# Nanobody replacements against a DUF4351 domain-containing protein

The target is a DUF4351 domain-containing protein from Desulfofundulus.

Target sequence: MEGKIEARQEVICKYLARRFGVDSASVQEKVPQLTDMDVLDRVLEQLFAANTLEEARNIIWEELSQSSY

Starting nanobody, numbered sequentially along the chain: QVQLQESGGGLVQAGGSLRLSCAASGRIRGLAYLGWFRQAPGKEREFVATIFRLSGVAYYTDSVKGRFTISRDNAKNTVYLQMNSLKPDDTAVYYCAALRSLEDTGPGGRNVAYWGQGTQVTVSS

A model of the two together, with the target as the first chain:
């Protein structure tokens, strides 16, 4: 379970780094806080549709606000 | 509640090499970066290098670029600092550090989340 969570987190962060470069560091820094498999799968799907770093940031931040419940 | 344990320090002649290791344990999965600071006698701890655990992207202070390489082994929760072409000015206690953000690389490491105990590196001329 934890290995599969980390693998998804790695894919998300590598995608952000490749697509948006160093400007995405602050978004990547929050990904370790997403620890639910369904959340991570949803984030991956939404990130493929994002066209800007701002959209990608909003995807991550929305899940962080929900998980703080 | 992260524990960091350094190893690999020692005495080496100028021009030589050392490899430092830092094994992390505890709740490391929530932390973004593992890396290294160093402290020479009479000086503040200064940033050396860090690597983002999830992407493997590395960042270095200018004085070590081209000589030091940071790498990671996520299966072992371990980072390494390969130090080549060592100079007497590299003499310091090297501390493993866990960081939440690149903003935490400032002087003294004032916002560093966790520190190791340090390992001495001494480079003789």

All structures and effects described here come from computation, and none has been measured experimentally.

## P107G

What does glycine do in place of binder P107 in CDR3?

Result: P107G is predicted to be neutral. Neither residue keeps a steady contact with the target, which may explain the tolerance. Elsewhere, binder R29 gains contact with target T35 without evident benefit. The starting design remains the reference, the best design so far.

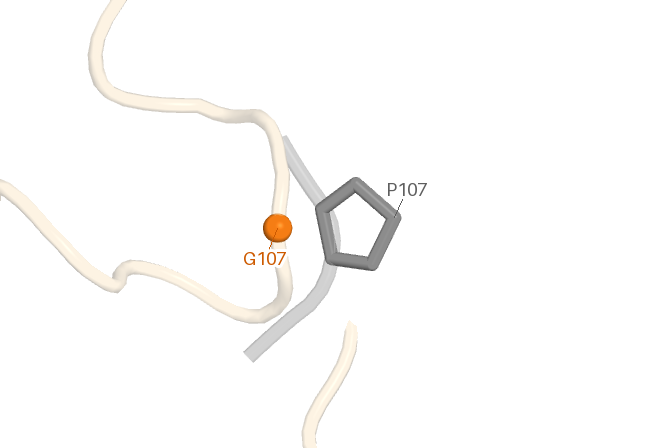
P107G, with the old binder overlaid on the new pose, the old side chain gray and the new orange; target residues, otherwise blue, are too distant to appear. The close-ups each come from a single predicted structure, whose polar contacts are dashed; a bond that most other predictions lack is treated as absent in the text.

## S55I

How does isoleucine compare with serine at binder position 55 in CDR2?

Result: S55I is predicted to be beneficial. Serine rests against target C13, while the larger, nonpolar isoleucine also reaches K14. Binder L54 trades contact with target C13 for E6, and binder framework residue R72 no longer lies near the like charge of target K14. Added packing and reduced repulsion may both contribute. This variant becomes the reference.

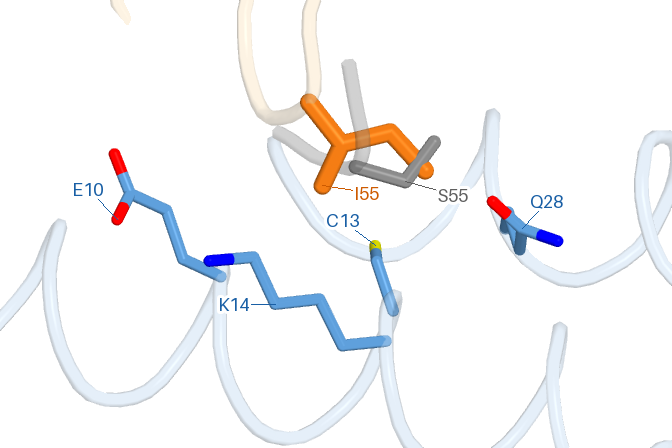
S55I beside target E10, C13, K14 and Q28.

## F52N

What follows when binder F52 in CDR2 becomes asparagine?

Result: The F52N variant is predicted to bind more weakly. The phenylalanine ring lies against target C13, Q28 and E29, whereas the small, polar asparagine only grazes Q28. In this reference, nothing appears to make up for the lost packing, and F52 stays.

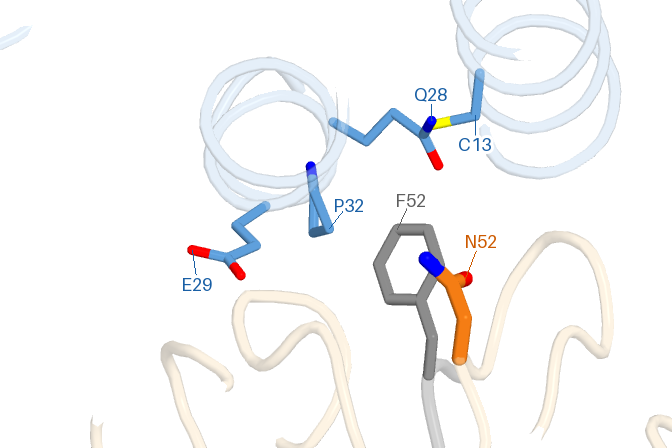
F52N with target C13, Q28, E29 and P32.

## Y33H, R53N and Y59R

How does the binder fare with Y33H in CDR1 plus R53N and Y59R in CDR2?

Result: The combination is a large predicted loss. In the reference, binder Y33 lies against target E29 and hydrogen-bonds to it, while binder R53 and Y59 brush target E6 and A25, respectively. The shorter histidine may fail to reach E29, but the variant cannot be placed reliably and no single replacement can be blamed. None is kept.

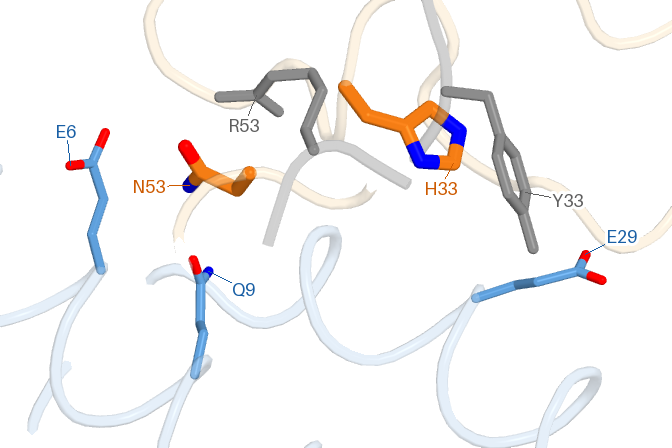
Y33H and R53N with target E6, Q9 and E29.

## R29E

What is the effect of reversing the charge of binder R29 in CDR1?

Result: R29E is predicted to be neutral. Arginine lies against target E2 and forms a salt bridge with it, whereas glutamate puts a negative charge beside that acid. These contacts would suggest a penalty, so they do not explain the outcome. The reference keeps R29.

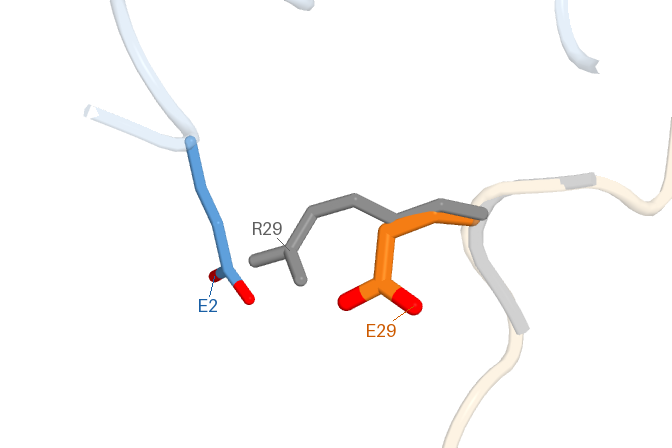
Binder R29E next to target E2.

## S101R

What happens when arginine replaces binder S101 in CDR3?

Result: S101R is predicted to be strongly deleterious. Serine hydrogen-bonds to target E29, which arginine hardly reaches despite its complementary charge. Binder F52 also loses contact with target E29, and binder L54 with target E6. The long side chain probably fits poorly where a small hydroxyl sits. S101 is retained.

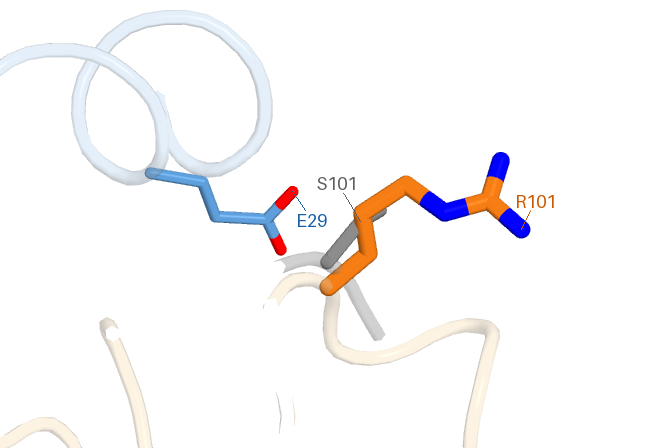
S101R beside target E29.

## G30A, L54D and Y59R

What comes of combining G30A in the binder's CDR1 with L54D and Y59R in CDR2?

Result: By the model, this variant is far less likely to bind, and its position on the target is uncertain. Binder L54 normally nestles against target E6, Q9 and P32, while binder G30 and Y59 make only marginal contacts. Aspartate would replace nonpolar surface with negative charge near E6, a plausible cost that is not tested alone. The reference stands.

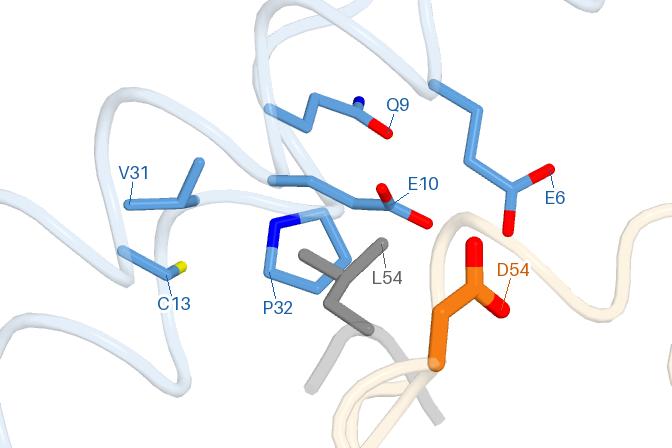
L54D overlaid on the earlier pose, with target E6, Q9, E10, C13, V31 and P32.

## F52P

How does proline serve at binder position 52?

Result: The F52P variant is predicted to bind much more weakly, and the model finds no dependable arrangement for it. Proline removes the ring that covers target C13, Q28 and E29. It also restricts the backbone and lacks an amide hydrogen, so it may distort CDR2. The replacement is dropped.

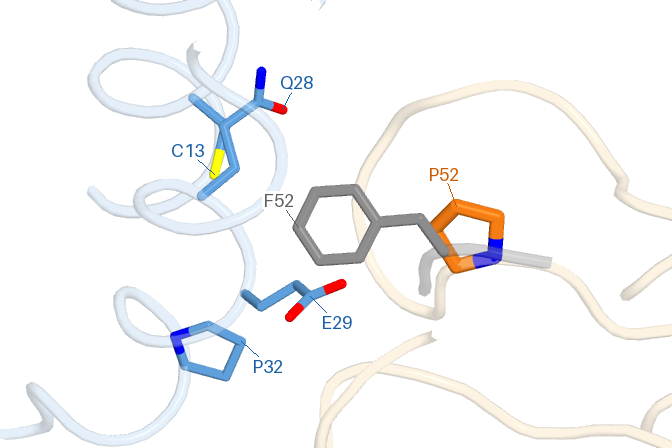
F52P with target C13, Q28, E29 and P32.

## L102P

What does proline do in place of binder L102 in CDR3?

Result: L102P brings a large predicted loss. L102 hydrogen-bonds to target E29 through its backbone. Proline cannot donate a backbone hydrogen bond and may also reshape the loop, although the modelled complex is too uncertain to confirm either explanation. L102 stays.

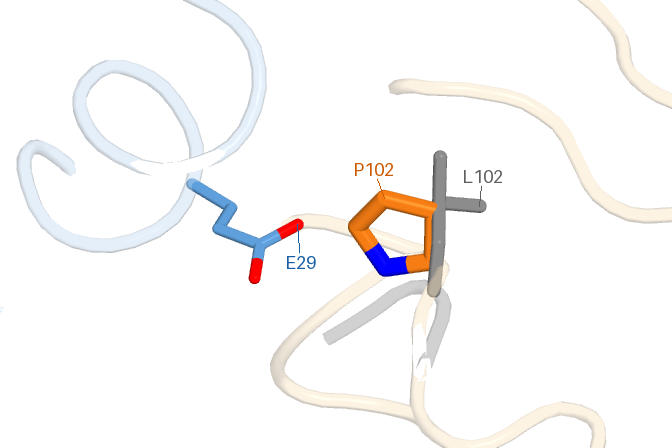
L102P overlaid on the earlier pose, beside target E29.

## S101K

How does lysine compare with serine at binder position 101?

Result: S101K is predicted to be deleterious. The hydrogen bond to target E29 gives way to a glancing contact, and binder F52 again loses its packing against E29. Taken with S101R, this suggests that size and hydrogen-bond geometry matter more here than opposite charge. The reference is unchanged.

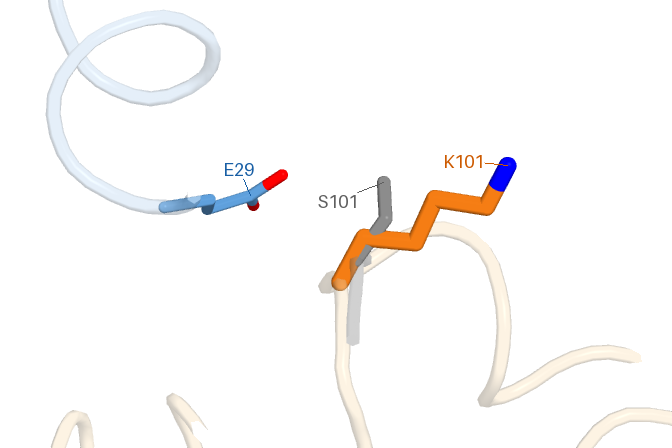
S101K beside target E29.

## G30R, Y33P and L54I

What is the joint effect of G30R and Y33P in the binder's CDR1 and L54I in CDR2?

Result: Together they are predicted to be strongly deleterious, leaving no trustworthy binding mode. Proline removes the tyrosine that bonds to target E29, arginine adds bulk where glycine skims target P32 and Q33, and isoleucine changes the shape facing target E6, Q9 and P32. Any of these could contribute, and all are discarded.

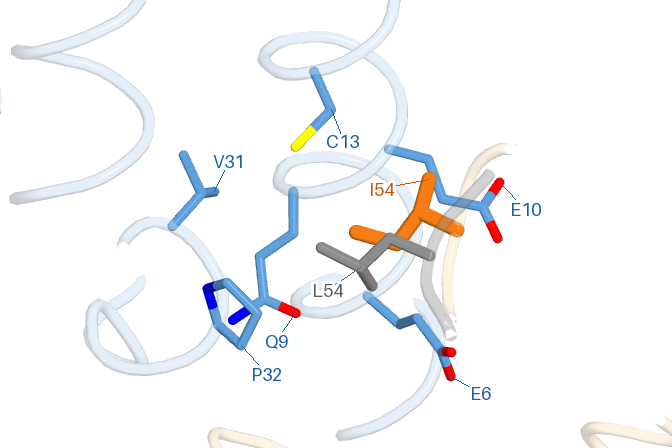
L54I overlaid on the earlier pose, with target E6, Q9, E10, C13, V31 and P32.

## F52L, R53K and I55Y

How does the binder respond to F52L, R53K and I55Y, all in CDR2?

Result: The variant is predicted to bind far more weakly. In the reference, binder F52 and I55 both meet target C13, and binder R53 lightly contacts target E6. Shrinking position 52 while enlarging 55 may spoil the fit around C13, but the new contacts are unreliable and the effects cannot be separated. The reference stays.

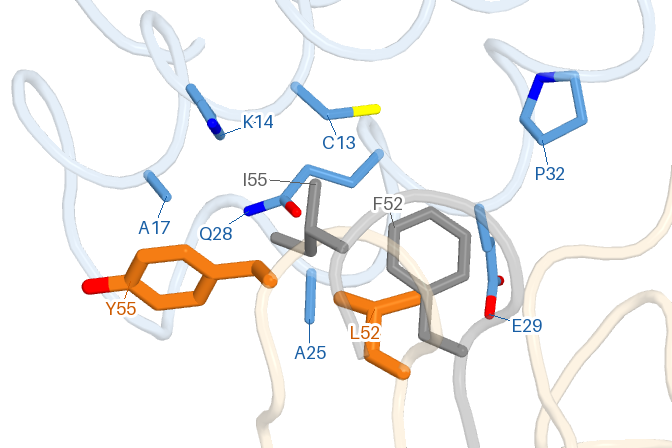
I55Y and F52L with target residues including C13, K14, Q28 and E29.

## F52E, I55W and R100D

What happens with F52E and I55W in the binder's CDR2 and R100D in CDR3?

Result: This set is a large predicted loss, with no convincing placement on the target. Binder F52 lies against target E29 and binder R100 just reaches it, so acids at these positions could be repelled. Tryptophan might also crowd target C13 and K14, where isoleucine fits. The cause is unresolved, and nothing is carried forward.

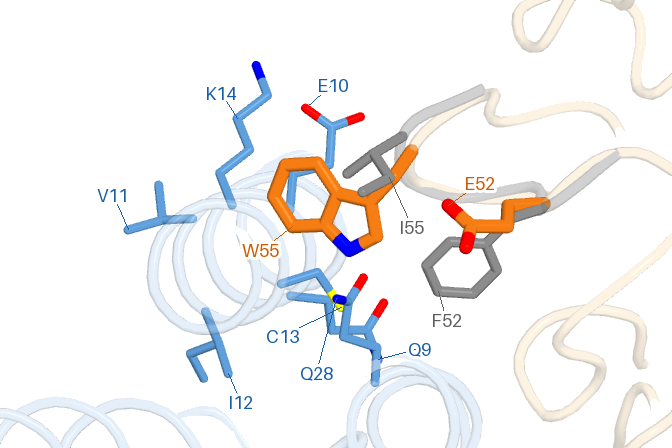
I55W and F52E overlaid on the earlier pose, with target residues including E10, C13, K14 and Q28.

## G30S, L31Q and F52L

What do G30S and L31Q in the binder's CDR1 do alongside F52L?

Result: By the model, the variant is much less likely to bind, and its contacts cannot be assigned. Binder G30 and L31 only skim target P32, whereas F52 is well packed. F52L appears in an earlier large loss too, which casts suspicion on it without isolating it. The reference is retained.

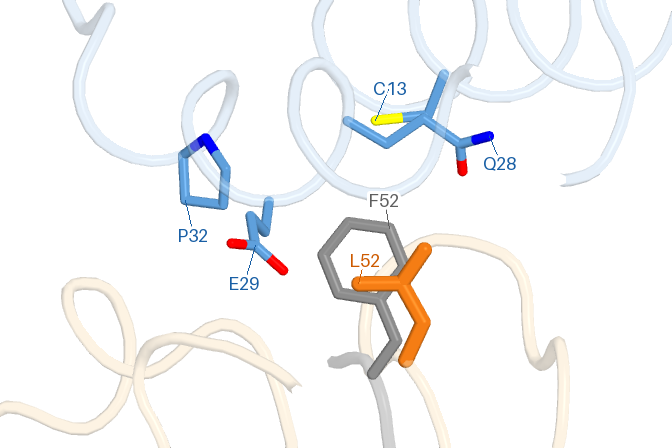
F52L with target C13, Q28, E29 and P32.

## G30K, L31Y and L54K

How does the binder fare with G30K and L31Y in CDR1 plus L54K in CDR2?

Result: The combination is predicted to be highly deleterious, and no reliable complex emerges. Positions 30 and 31 gain bulk near target P32, while a charged lysine replaces the leucine that fits against target E6, Q9 and P32. Crowding or lost nonpolar contact may outweigh any attraction to the target's acids. These replacements are set aside.

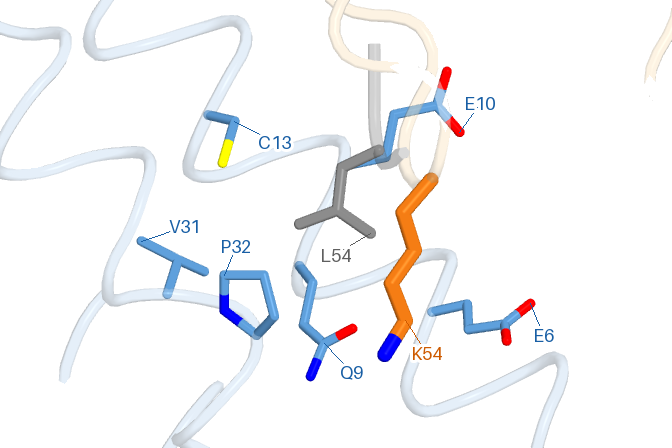
L54K with target E6, Q9, E10, C13, V31 and P32.

## F52N, I55S and T105A

What comes of F52N and I55S in the binder's CDR2 together with T105A in CDR3?

Result: This variant is predicted to bind more tightly. Binder N52 gives up the ring's packing but hydrogen-bonds to target Q28. The restored S55 also bonds to Q28, keeping contact with target C13 but not K14. Binder L54 shifts from target E6 back to C13, and position 105 has no steady contact before or after.

F52N is a predicted loss beside I55, and isoleucine is favored over serine beside F52. N52 and S55 therefore seem to work as a pair, plausibly because the glutamine amide of Q28 can both donate and accept hydrogen bonds. An indirect contribution from T105A cannot be excluded. All three replacements enter the new reference.

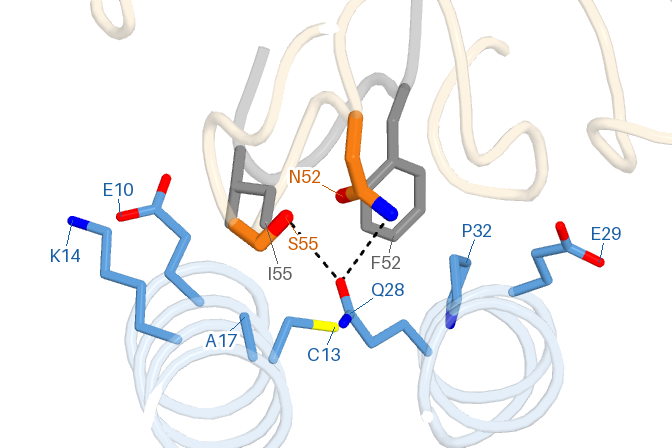
I55S and F52N with target residues including C13, K14, Q28 and E29.

## L31F

What does phenylalanine do in place of binder L31 in CDR1?

Result: L31F leaves predicted binding about the same. Leucine makes only a faint contact with target P32, and phenylalanine makes no lasting one, so there seems to be little at stake. The reference keeps L31.

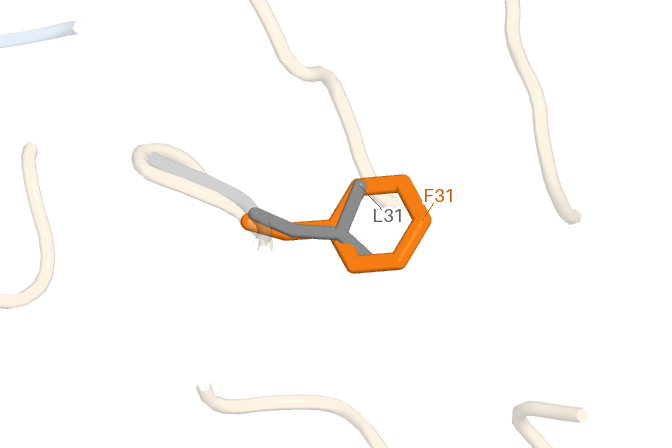
L31F, with no target residue near enough to be drawn.

## The final design

The best design overall is the variant made by F52N, I55S and T105A. Because position 55 returns to serine, it differs from the start only by F52N and T105A. It represents a large predicted gain over the start, with a moderately confident modelled interface.

Final sequence: QVQLQESGGGLVQAGGSLRLSCAASGRIRGLAYLGWFRQAPGKEREFVATINRLSGVAYYTDSVKGRFTISRDNAKNTVYLQMNSLKPDDTAVYYCAALRSLEDAGPGGRNVAYWGQGTQVTVSS

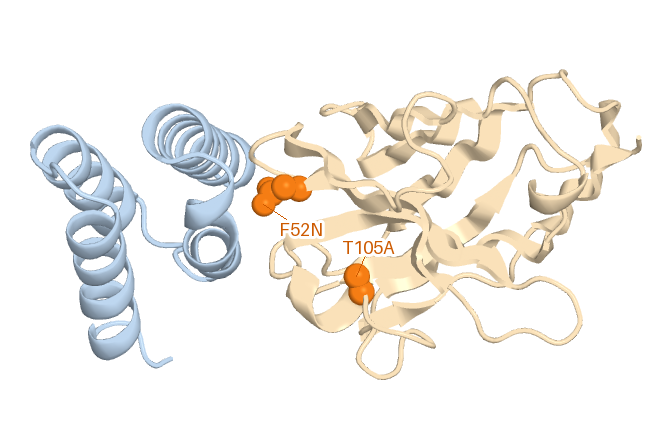
The final complex, with the target pale blue, the binder pale orange and the side chains that differ from the start as orange spheres.

## What this target wants from a binder

The predictions favor well-placed hydrogen bonds to this helical, acid-rich surface. Target E29 is held by the hydroxyls of binder Y33 and S101 and the backbone of L102, with binder A32 alongside. Target Q28 is best served by small polar side chains at binder positions 52 and 55, with asparagine and serine present together.

The favored design also keeps a nonpolar leucine at binder position 54, against target Q9, E10, C13 and P32. Binder R29, R53 and R72 form salt bridges with target E2, E6 and E10, respectively, although the R29 bridge appears dispensable.

The predictions disfavor proline at binder position 52 or 102, long basic side chains at 101, and N52 beside I55. Charged residues at 54 and replacements of Y33 also look risky, but that evidence comes only from variants with several changes.